The target is a DUF5678 domain-containing protein from *Brachyspira*, a domain whose function is not known. Every structure and every verdict on binding below was inferred by computation, and nothing was measured in the laboratory.

Target sequence: MFEVENKFYEEHIKEFREKYLGKHIVIKGNELKGIYNSDEEAINESIKTMELGTFAVKIVSSNDEDTNWRFYSRVNF

The binder is an antibody Fv, with a heavy-chain variable domain (HC) and a light-chain variable domain (LC). Residues are numbered sequentially along each chain, not by an antibody numbering scheme.

Starting binder, HC then LC: VH: EVQLEESGGGLVTPGGSLRLSCAASGYNSRFALDSWVRQTPEKRLEWVAFIFWINGEKSYPDTVKGRFTISRDDAKNTLYLQMSSLQSEDTAMYYCTRITINDMIYWGRGTTLTVSS VL: QAVVTQESALTTSPGETVTLTCRSSTGAITNINQVNWVQEKPDHLFTGLIGAVRRRVAGVPVRFSGSLIGGKAALTITGAQTEDEAIYFCALLEDDPHVFGGGTKLTVL

Co-folded model of the target and the binder:
């Protein structure tokens, strides 16, 4: 359950909000893997190098009320 | 929007087999995550199969692993559940669901499976 | 092997605000769990209400809202209506498998 990725996001949230507001970012472990303009782009590019279910997709927003974590990329098989 | 309609339910004796179908319309994307969920007579919801359309990867809980197979027909936008070695505990209303890439979940109307002697 | 617990039944009246809760045996529910709320009406009519903790499915009335409160997921109906009488399930998107709560029967009198 992607706790490492959530912690990584929270540790960098100010920077991400400044640089990537509204972007769809991909996080795996303690690494930012990519920055995209849509969920489809994020998934499509990420599965070229990573297994589905091993990376997290987050939409960077200006407030904490919206989770914006995508379930789709996080399903383990 | 997504519309889902299940079919193929019925009465089966223990040990029997049955295939459920789910016709989908609307959201038809290689990013769909489809599943079968069942509601038991006790009103408990249980997932029984998932399939990613993007790569065909499938998942099952231990309770049905080896007996149930989920599959899809991309051209027809249709989802299947092949069930074998059916047991009385498999009696339930079966629903197909579709989860879109942005986490919206759509449900079908359900089809009934009864496993009884 | 998480157990998801919901109130078995709640009663409210038209116009009242009611909150249904959803609790996980494995710990506090957070944004990572991606909580979903589903409504079941007769005859076996399931409708998705809320995804990603708080995002309303298109067409769902604004009186339905989702939140996290005190380590639990919550579905709040602000100004309940008689047609809201239904069974409400939460689903937690745990690592594996998906876990459904036992459902809350909401009665509106």
């Amino acid at each position: 359950m992607f706790e490492v990725e959530n912690k990584f996001y929270e540790e960098h949230i100010k920077e991400f909000r400044e640089k990537y507001l509204g972007k769809h970012i991909v996080i795996k472990g303690n690494e930012l893997k990519g920055i995209y303009n849509s969920d489809e782009e994020a998934i499509n590019e990420s599965i070229k190098t990573m297994e589905l279910g091993t990376f997290a997709v987050k939409i960077v927003s200006s407030n904490d009320e919206d989770t914006n974590w995508r379930f789709y990329s996080r399903v383990n098989f | 929007e997504v519309q889902l309609e299940e079919s193929g339910g019925g009465l089966v004796t223990p040990g029997g087999s049955l295939r459920l179908s789910c016709a989908a319309s609307g959201y038809n994307s290689r990013f769909a995550l489809d599943s079968w969920v069942r509601q038991t007579p006790e009103k408990r919801l249980e997932w029984v199969a998932f399939i990613f359309w993007i790569n065909g990867e499938k998942s099952y809980p231990d309770t049905v692993k080896g007996r149930f197979t989920i599959s899809r027909d991309d051209a027809k936008n249709t989802l299947y559940l092949q069930m074998s070695s059916l047991q009385s505990e498999d009696t339930a209303m079966y629903y197909c669901t579709r989860i879109t890439i942005n986490d919206m979940i759509y449900w079908g109307r359900g089809t009934t499976l009864t496993v009884s002697s | 092997q998480a157990v998801v617990t919901q109130e078995s039944a709640l009663t409210t009246s038209p116009g009242e605000t009611v909150t249904l809760t959803c609790r996980s045996s494995t710990g506090a529910i957070t944004n990572i769990n991606q909580v979903n709320w589903v409504q079941e009406k007769p005859d076996h009519l399931f409708t998705g209400l809320i995804g990603a903790v708080r995002r309303r499915v298109a067409g769902v009335p604004v009186r339905f809202s989702g939140s996290l409160i005190g380590g639990k997921a919550a579905l709040t109906i602000t100004g309940a209506q008689t047609e809201d009488e239904a069974i409400y399930f939460c689903a937690l998107l745990e690592d594996d498998p998906h876990v459904f709560g036992g459902g809350t029967k909401l009665t509106v009198l």

In the predicted complex, the HC covered two neighboring parts of the target. HC Phe31 and Ile101 packed against the target helix containing Glu40 and Ile43, where HC Arg30 also hydrogen-bonded to target Asn44. HC Leu33, Phe50 and Phe52 lay against the target's last segment, around Phe71, Tyr72, Val75 and Phe77. The LC covered target Trp69 and Phe71, mainly through LC Ile32, Gln34 and Leu93. This design was the first parent.

### Variant 1: HC R30S and A32S

HC R30S and A32S were introduced together, and predicted affinity for the target worsened, so the parent was kept. In the parent, HC Arg30 hydrogen-bonded to target Asn44, while HC Ala32 only grazed target Tyr72. Neither serine could be placed reliably. Serine is much shorter than arginine and carries no charge, which may have cost the contact with Asn44.

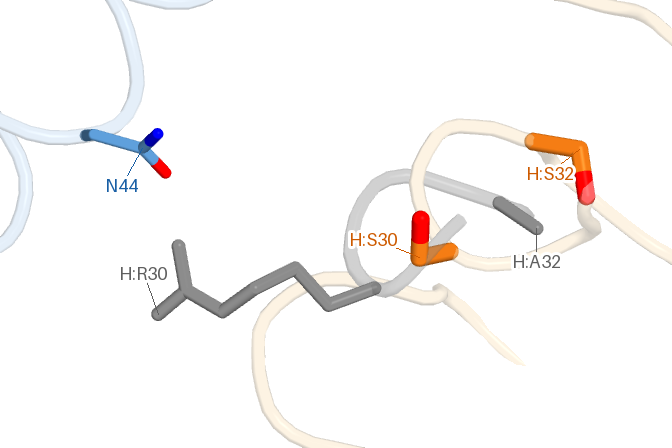
HC R30S and A32S near target Asn44, with the old side chains in gray, the new ones in orange and the target in blue. Only one of the repeated predictions is pictured each time, with dashes for its possible hydrogen bonds; some don't hold up in repeat predictions, and the text doesn't count them.

### Variant 2: HC F31I and I101S

For HC F31I with I101S, the predicted outcome was a large loss of affinity, and the parent stood. HC Phe31 had packed on target Glu40, Ile43 and Asn44, and its backbone had hydrogen-bonded to target Tyr72. HC Ile101 had packed on target Asp39, Glu40, Ile43 and Tyr72. The model gave no trustworthy position for either replacement. Serine is small and polar, so it probably filled the nonpolar site of Ile101 poorly.

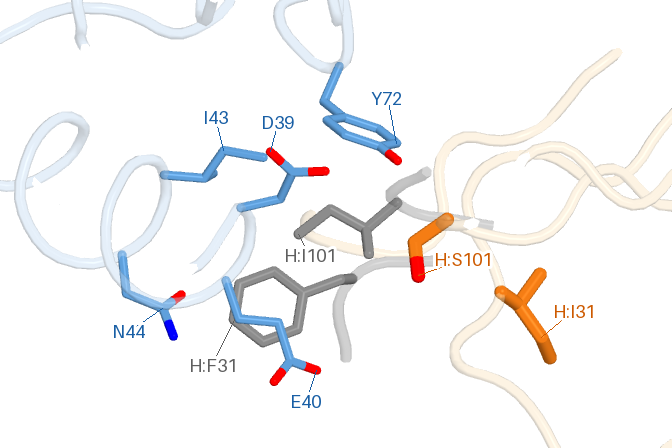
HC F31I and I101S beside target Asp39, Glu40, Ile43, Asn44 and Tyr72.

### Variant 3: HC R30V, L33F and D103Y with LC E94D

Together, the HC R30V, L33F and D103Y and LC E94D mutations were predicted to hurt binding, and the parent was retained. HC Arg30 and Asp103 had supplied hydrogen bonds, to target Asn44 and to the backbone of target Phe71. HC Leu33 had packed on target Phe71, Tyr72 and Val75, and LC Glu94 had made only slight contact with target Met1. The new contacts were unresolved. Valine's side chain cannot hydrogen-bond, a likely drawback at position 30.

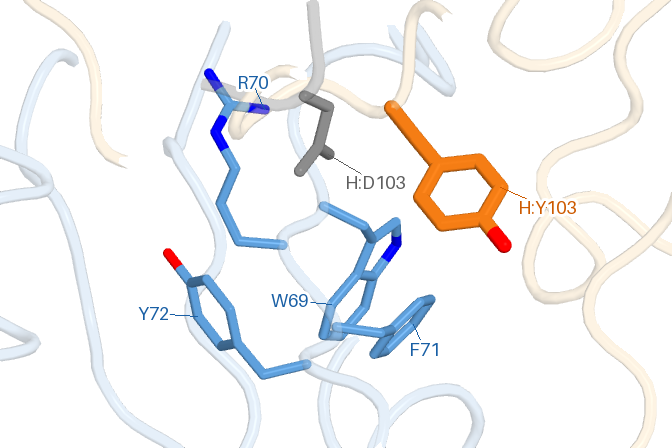
HC D103Y near target Trp69, Arg70, Phe71 and Tyr72.

### Variant 4: HC E57M and LC I32K

The binding outlook for HC E57M with LC I32K was negative by prediction, and the parent remained in place. HC Glu57 had no steady contact with the target, whereas LC Ile32 packed on target Asn6 and Trp69. Where the new side chains settled was uncertain. Lysine would bring a positive charge to a site that had held a nonpolar side chain, a plausible cost.

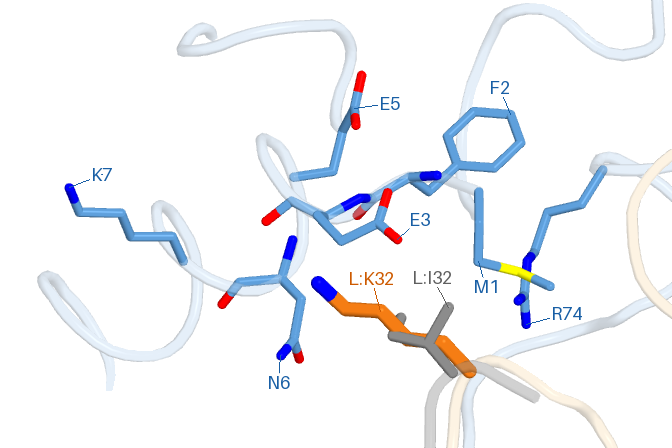
LC I32K, laid onto the earlier design's pose, near target Met1, Phe2, Glu3, Glu5, Asn6, Lys7 and Arg74.

### Variant 5: HC I54M and I99V

In the double mutant HC I54M and I99V, predicted target binding was greatly diminished, and the parent was not replaced. HC Ile54 had packed on target Ile47, and HC Ile99 on target Phe71. Both replacements were still nonpolar, and neither was placed with confidence. The known contacts do not explain so large a loss.

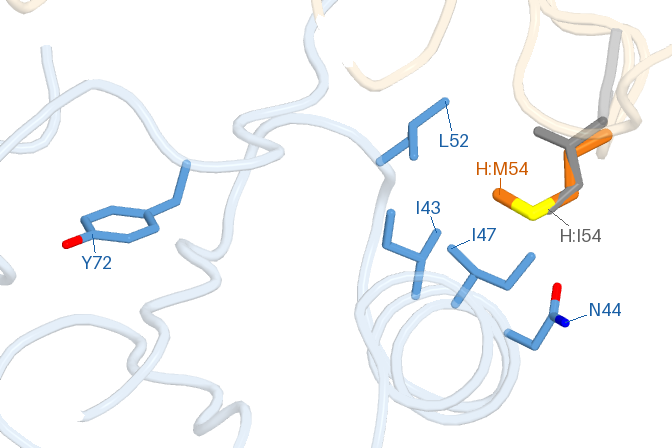
HC I54M near target Ile43, Asn44, Ile47, Leu52 and Tyr72.

### Variant 6: HC R30N, F50W and S59G with LC A52T

HC R30N, F50W and S59G were combined with LC A52T, and predicted affinity worsened sharply. The parent was kept. HC Phe50 and Ser59 had both packed on target Phe77, HC Arg30 had bonded to target Asn44, and LC Ala52 had lightly met target Thr67. No dependable new contacts emerged. Tryptophan is still large and aromatic, but glycine has no side chain with which to cover Phe77, which may have contributed.

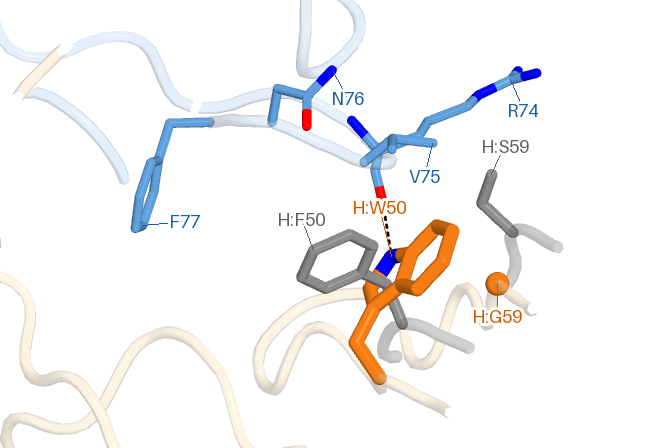
HC F50W and S59G near target Arg74, Val75, Asn76 and Phe77.

### Variant 7: HC F31V with LC N31S, Q34N and R55D

For HC F31V with LC N31S, Q34N and R55D, the predicted outcome was a large loss of affinity, and the parent stood. HC Phe31 had packed on the target helix at Glu40, Ile43 and Asn44. On the LC, Asn31 had packed on target Thr67, Gln34 had hydrogen-bonded to the backbone of target Trp69, and Arg55 had bonded to target Asn68 while lying close to the like charge of target Arg70. The replacements had no settled positions. Valine is smaller than phenylalanine and lacks its ring, so weaker packing on the helix is one likely factor.

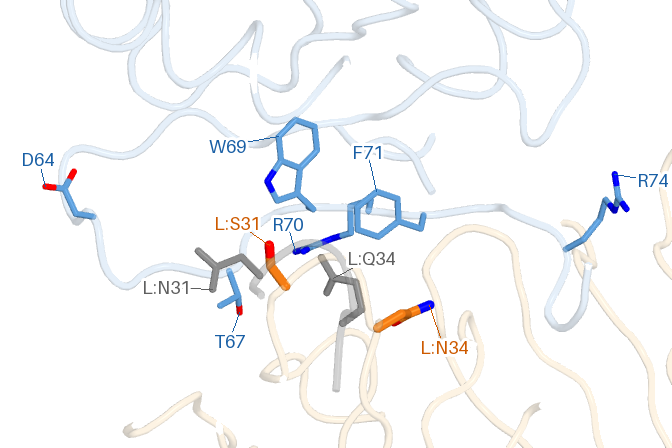
LC N31S and Q34N near target Asp64, Thr67, Trp69, Arg70, Phe71 and Arg74.

### Variant 8: LC I32V and R54Y

The paired LC I32V and R54Y mutations were predicted to be neutral for binding, and the parent was retained. LC Val32 still packed on target Asn6 and Trp69, as Ile32 had. LC Arg54 had hydrogen-bonded to the backbone of target Glu65, and Tyr54 packed on target Thr67 instead. Valine is nearly as nonpolar as isoleucine, which fits the unchanged contacts at position 32.

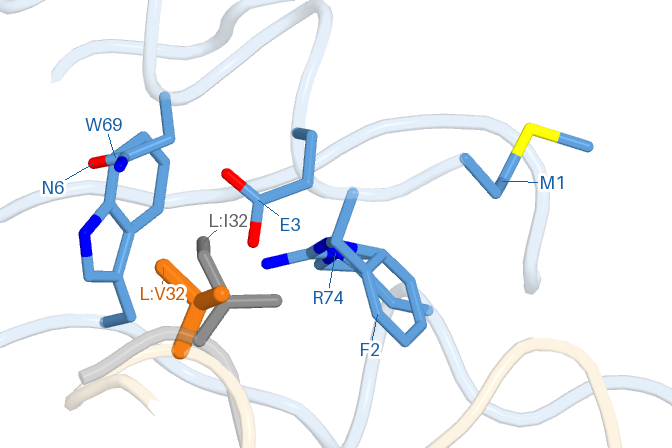
LC I32V near target Met1, Phe2, Glu3, Asn6, Trp69 and Arg74.

### Variant 9: HC R30A, L33Q, F52W and K58Q

The binding outlook for HC R30A, L33Q, F52W and K58Q was negative by prediction, so the parent remained. HC Leu33 had packed on target Phe71, Tyr72 and Val75, and HC Phe52 on target Leu52, Tyr72 and Val75. HC Arg30 had held target Asn44, and HC Lys58 had no steady contact. The new arrangement could not be read with confidence. Glutamine's polar side chain probably suited Leu33's largely nonpolar surroundings poorly.

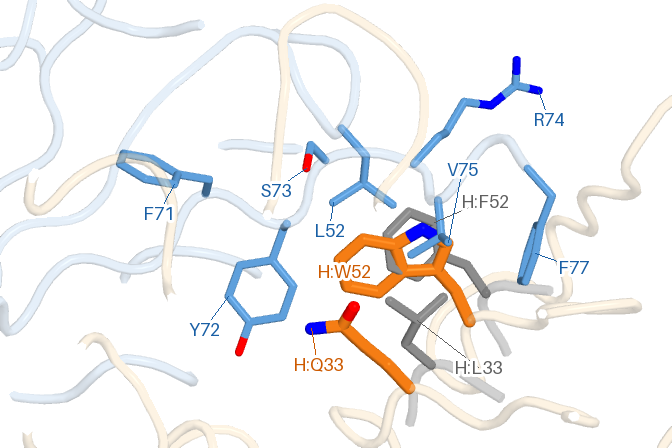
HC L33Q and F52W near target Leu52, Phe71, Tyr72, Ser73, Arg74, Val75 and Phe77.

### Variant 10: HC F50S and F52S

In the double mutant HC F50S and F52S, predicted target binding was greatly diminished, and the parent was not replaced. HC Phe50 had packed on target Phe77, and HC Phe52 on target Leu52, Tyr72 and Val75. Neither serine had a reliable position. Two large nonpolar side chains had given way to two small polar ones, which probably left this surface poorly covered.

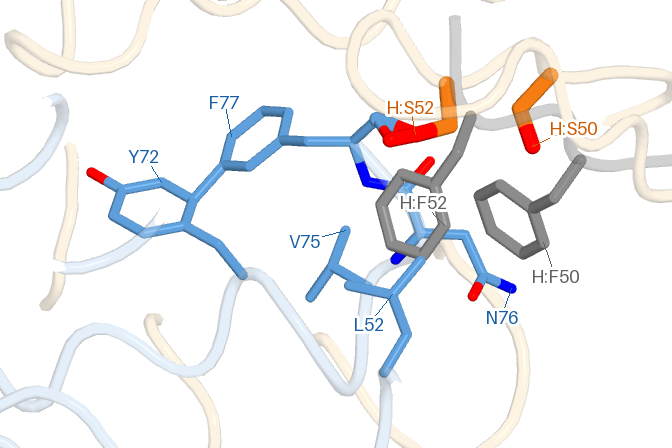
HC F50S and F52S near target Leu52, Tyr72, Val75, Asn76 and Phe77.

### Variant 11: HC A32Y and D103V

HC A32Y and D103V were made together, and predicted affinity worsened. The parent was kept. HC Ala32 had only skimmed target Tyr72, while the side chain of HC Asp103 had hydrogen-bonded to the backbone of target Phe71. The replacements' contacts stayed unclear. Valine's side chain cannot form such a bond, which may account for part of the loss.

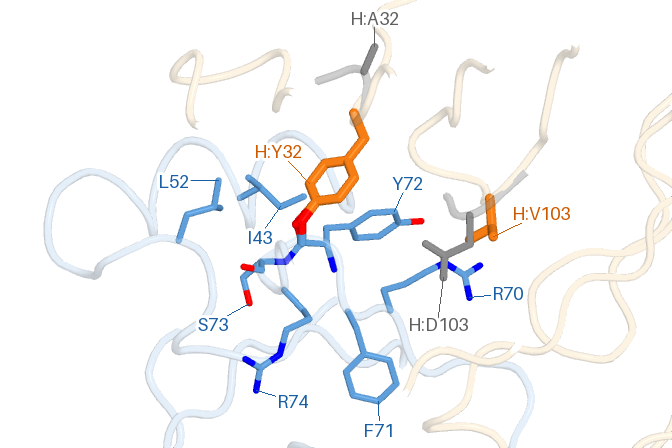
HC A32Y and D103V near target Ile43, Leu52, Arg70, Phe71, Tyr72, Ser73 and Arg74.

### Variant 12: HC N102Q and LC Q34I

For HC N102Q with LC Q34I, the predicted outcome was a gain of affinity, and this variant became the new parent. HC Asn102 had made slight contact with target Asp39 and Arg70, and Gln102 packed on Arg70. LC Gln34 had hydrogen-bonded to the backbone of target Trp69 and packed on Trp69 and Phe71. Ile34 gave up that bond and packed on target Phe71 and Arg74. A nonpolar side chain suits the aromatic Phe71, though the pair was not separated.

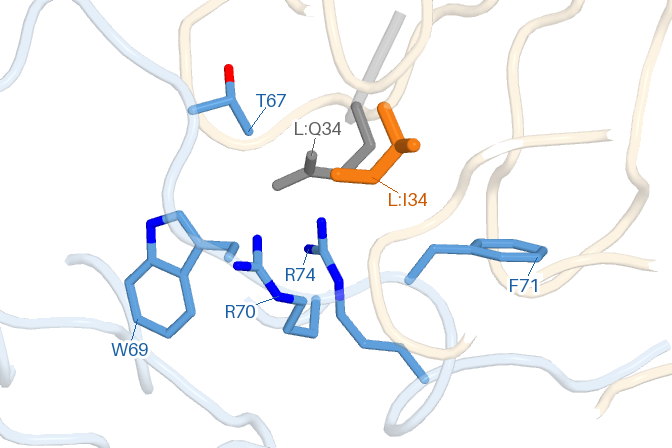
LC Q34I near target Thr67, Trp69, Arg70, Phe71 and Arg74.

### Variant 13: HC F31H and LC R55K

Together, HC F31H and LC R55K were predicted to hurt binding badly, and the parent from variant 12 was retained. There, HC Phe31 still packed on target Glu40, Ile43 and Asn44, and LC Arg55 hydrogen-bonded to the backbone of target Thr67. No firm contacts were seen for either new residue. Histidine is aromatic but smaller and more polar than phenylalanine, so it probably packed less well. Lysine kept the positive charge near target Arg70.

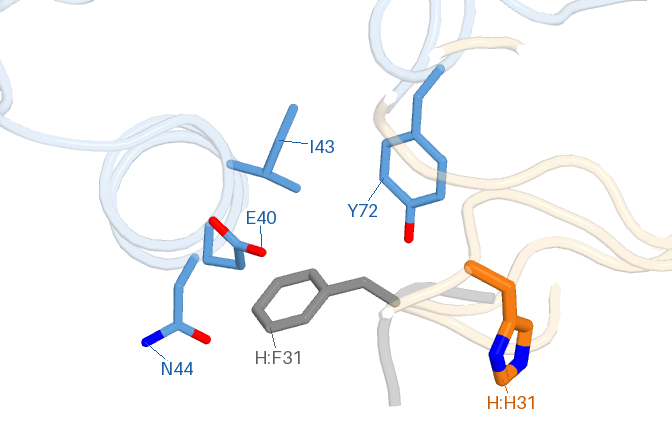
HC F31H, laid onto the earlier design's pose, near target Glu40, Ile43, Asn44 and Tyr72.

### Variant 14: HC F50W, F52I, E57S and D103N

The binding outlook for HC F50W, F52I, E57S and D103N was strongly positive by prediction, and this variant became the new parent. HC Trp50 packed on target Val75 as well as Phe77. HC Ile52 kept target Leu52 and Tyr72 but exchanged Val75 for Phe77. HC Ser57 packed on Phe77, which Glu57 had not touched. The side chain of HC Asn103 hydrogen-bonded to the backbone of target Trp69 and Phe71, where Asp103 had used Phe71 and Tyr72. A backbone hydrogen bond to Tyr72 passed from HC Phe31 to Arg30. The larger aromatic surface of Trp50 may have helped, but the four mutations were not tested apart.

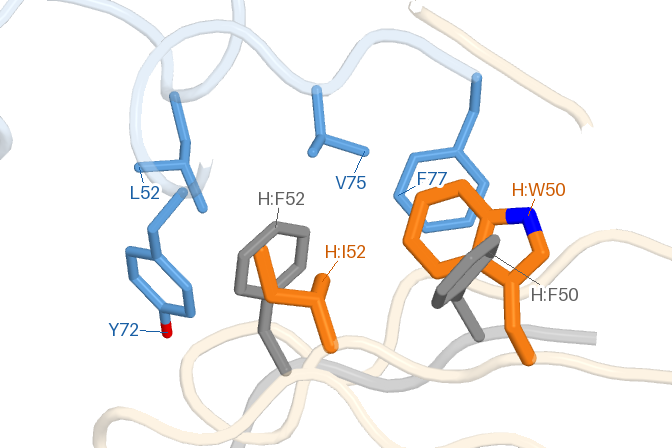
HC F50W and F52I near target Leu52, Tyr72, Val75 and Phe77.

### Variant 15: LC I32Y and L93A

In the double mutant LC I32Y and L93A, predicted target binding was greatly diminished, and the parent was not replaced. LC Ile32 had packed on target Glu3, Asn6 and Trp69. Tyr32 packed on Asn6 and Glu10 and hydrogen-bonded to Glu10. LC Ala93 lost Leu93's contact with target Phe71, probably because alanine is too small. The binder also shifted, and HC Ile101, Gln102 and Asn103 lost contacts with target Tyr72, Asp39 and the Trp69 backbone.

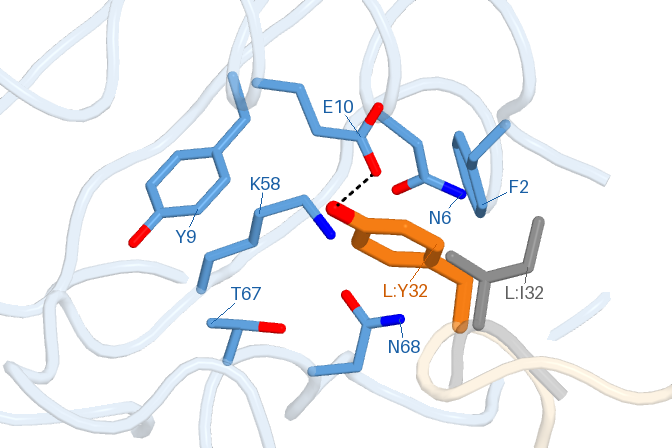
LC I32Y near target Phe2, Asn6, Tyr9, Glu10, Lys58, Thr67 and Asn68.

### What this target wants from a binder

The best design overall was variant 14, predicted to bind far more strongly than the starting design.

Final binder, HC then LC: VH: EVQLEESGGGLVTPGGSLRLSCAASGYNSRFALDSWVRQTPEKRLEWVAWIIWINGSKSYPDTVKGRFTISRDDAKNTLYLQMSSLQSEDTAMYYCTRITIQNMIYWGRGTTLTVSS VL: QAVVTQESALTTSPGETVTLTCRSSTGAITNINIVNWVQEKPDHLFTGLIGAVRRRVAGVPVRFSGSLIGGKAALTITGAQTEDEAIYFCALLEDDPHVFGGGTKLTVL

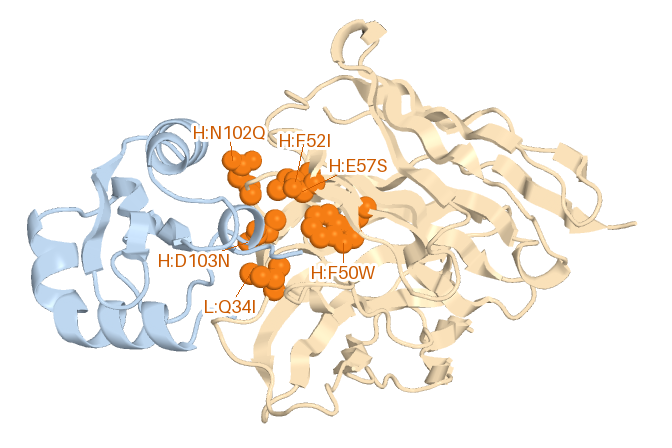
The whole final complex, with the target in pale blue, the binder in pale orange and the side chains that differ from the start as orange spheres.

The predictions favor a broad nonpolar HC surface with a few well-placed polar groups. Against the target helix, they favor phenylalanine at HC 31 and isoleucine at HC 101. Isoleucine, valine and histidine at 31, and serine at 101, all appeared in much weaker variants. Arginine is favored at HC 30, since serine, valine, asparagine and alanine each came with a loss, though always alongside other mutations.

Against the target's last segment, leucine is favored at HC 33, and large nonpolar side chains at HC 50 and 52. Serine at both 50 and 52 was predicted to be very costly. Tryptophan at 50 appeared in both a much weaker and a much stronger variant, so its value depends on its company. HC 103 seems to need a side chain that can bond to the target's backbone: asparagine or aspartate served, while tyrosine and valine came with losses.

On the LC, position 32 favors a compact nonpolar residue such as isoleucine or valine, not lysine or tyrosine. Isoleucine at 34 and leucine at 93 suit target Phe71, though neither was tested alone. The main things to avoid are small or polar replacements at the nonpolar positions and the loss of the hydrogen-bonding side chains at HC 30 and 103.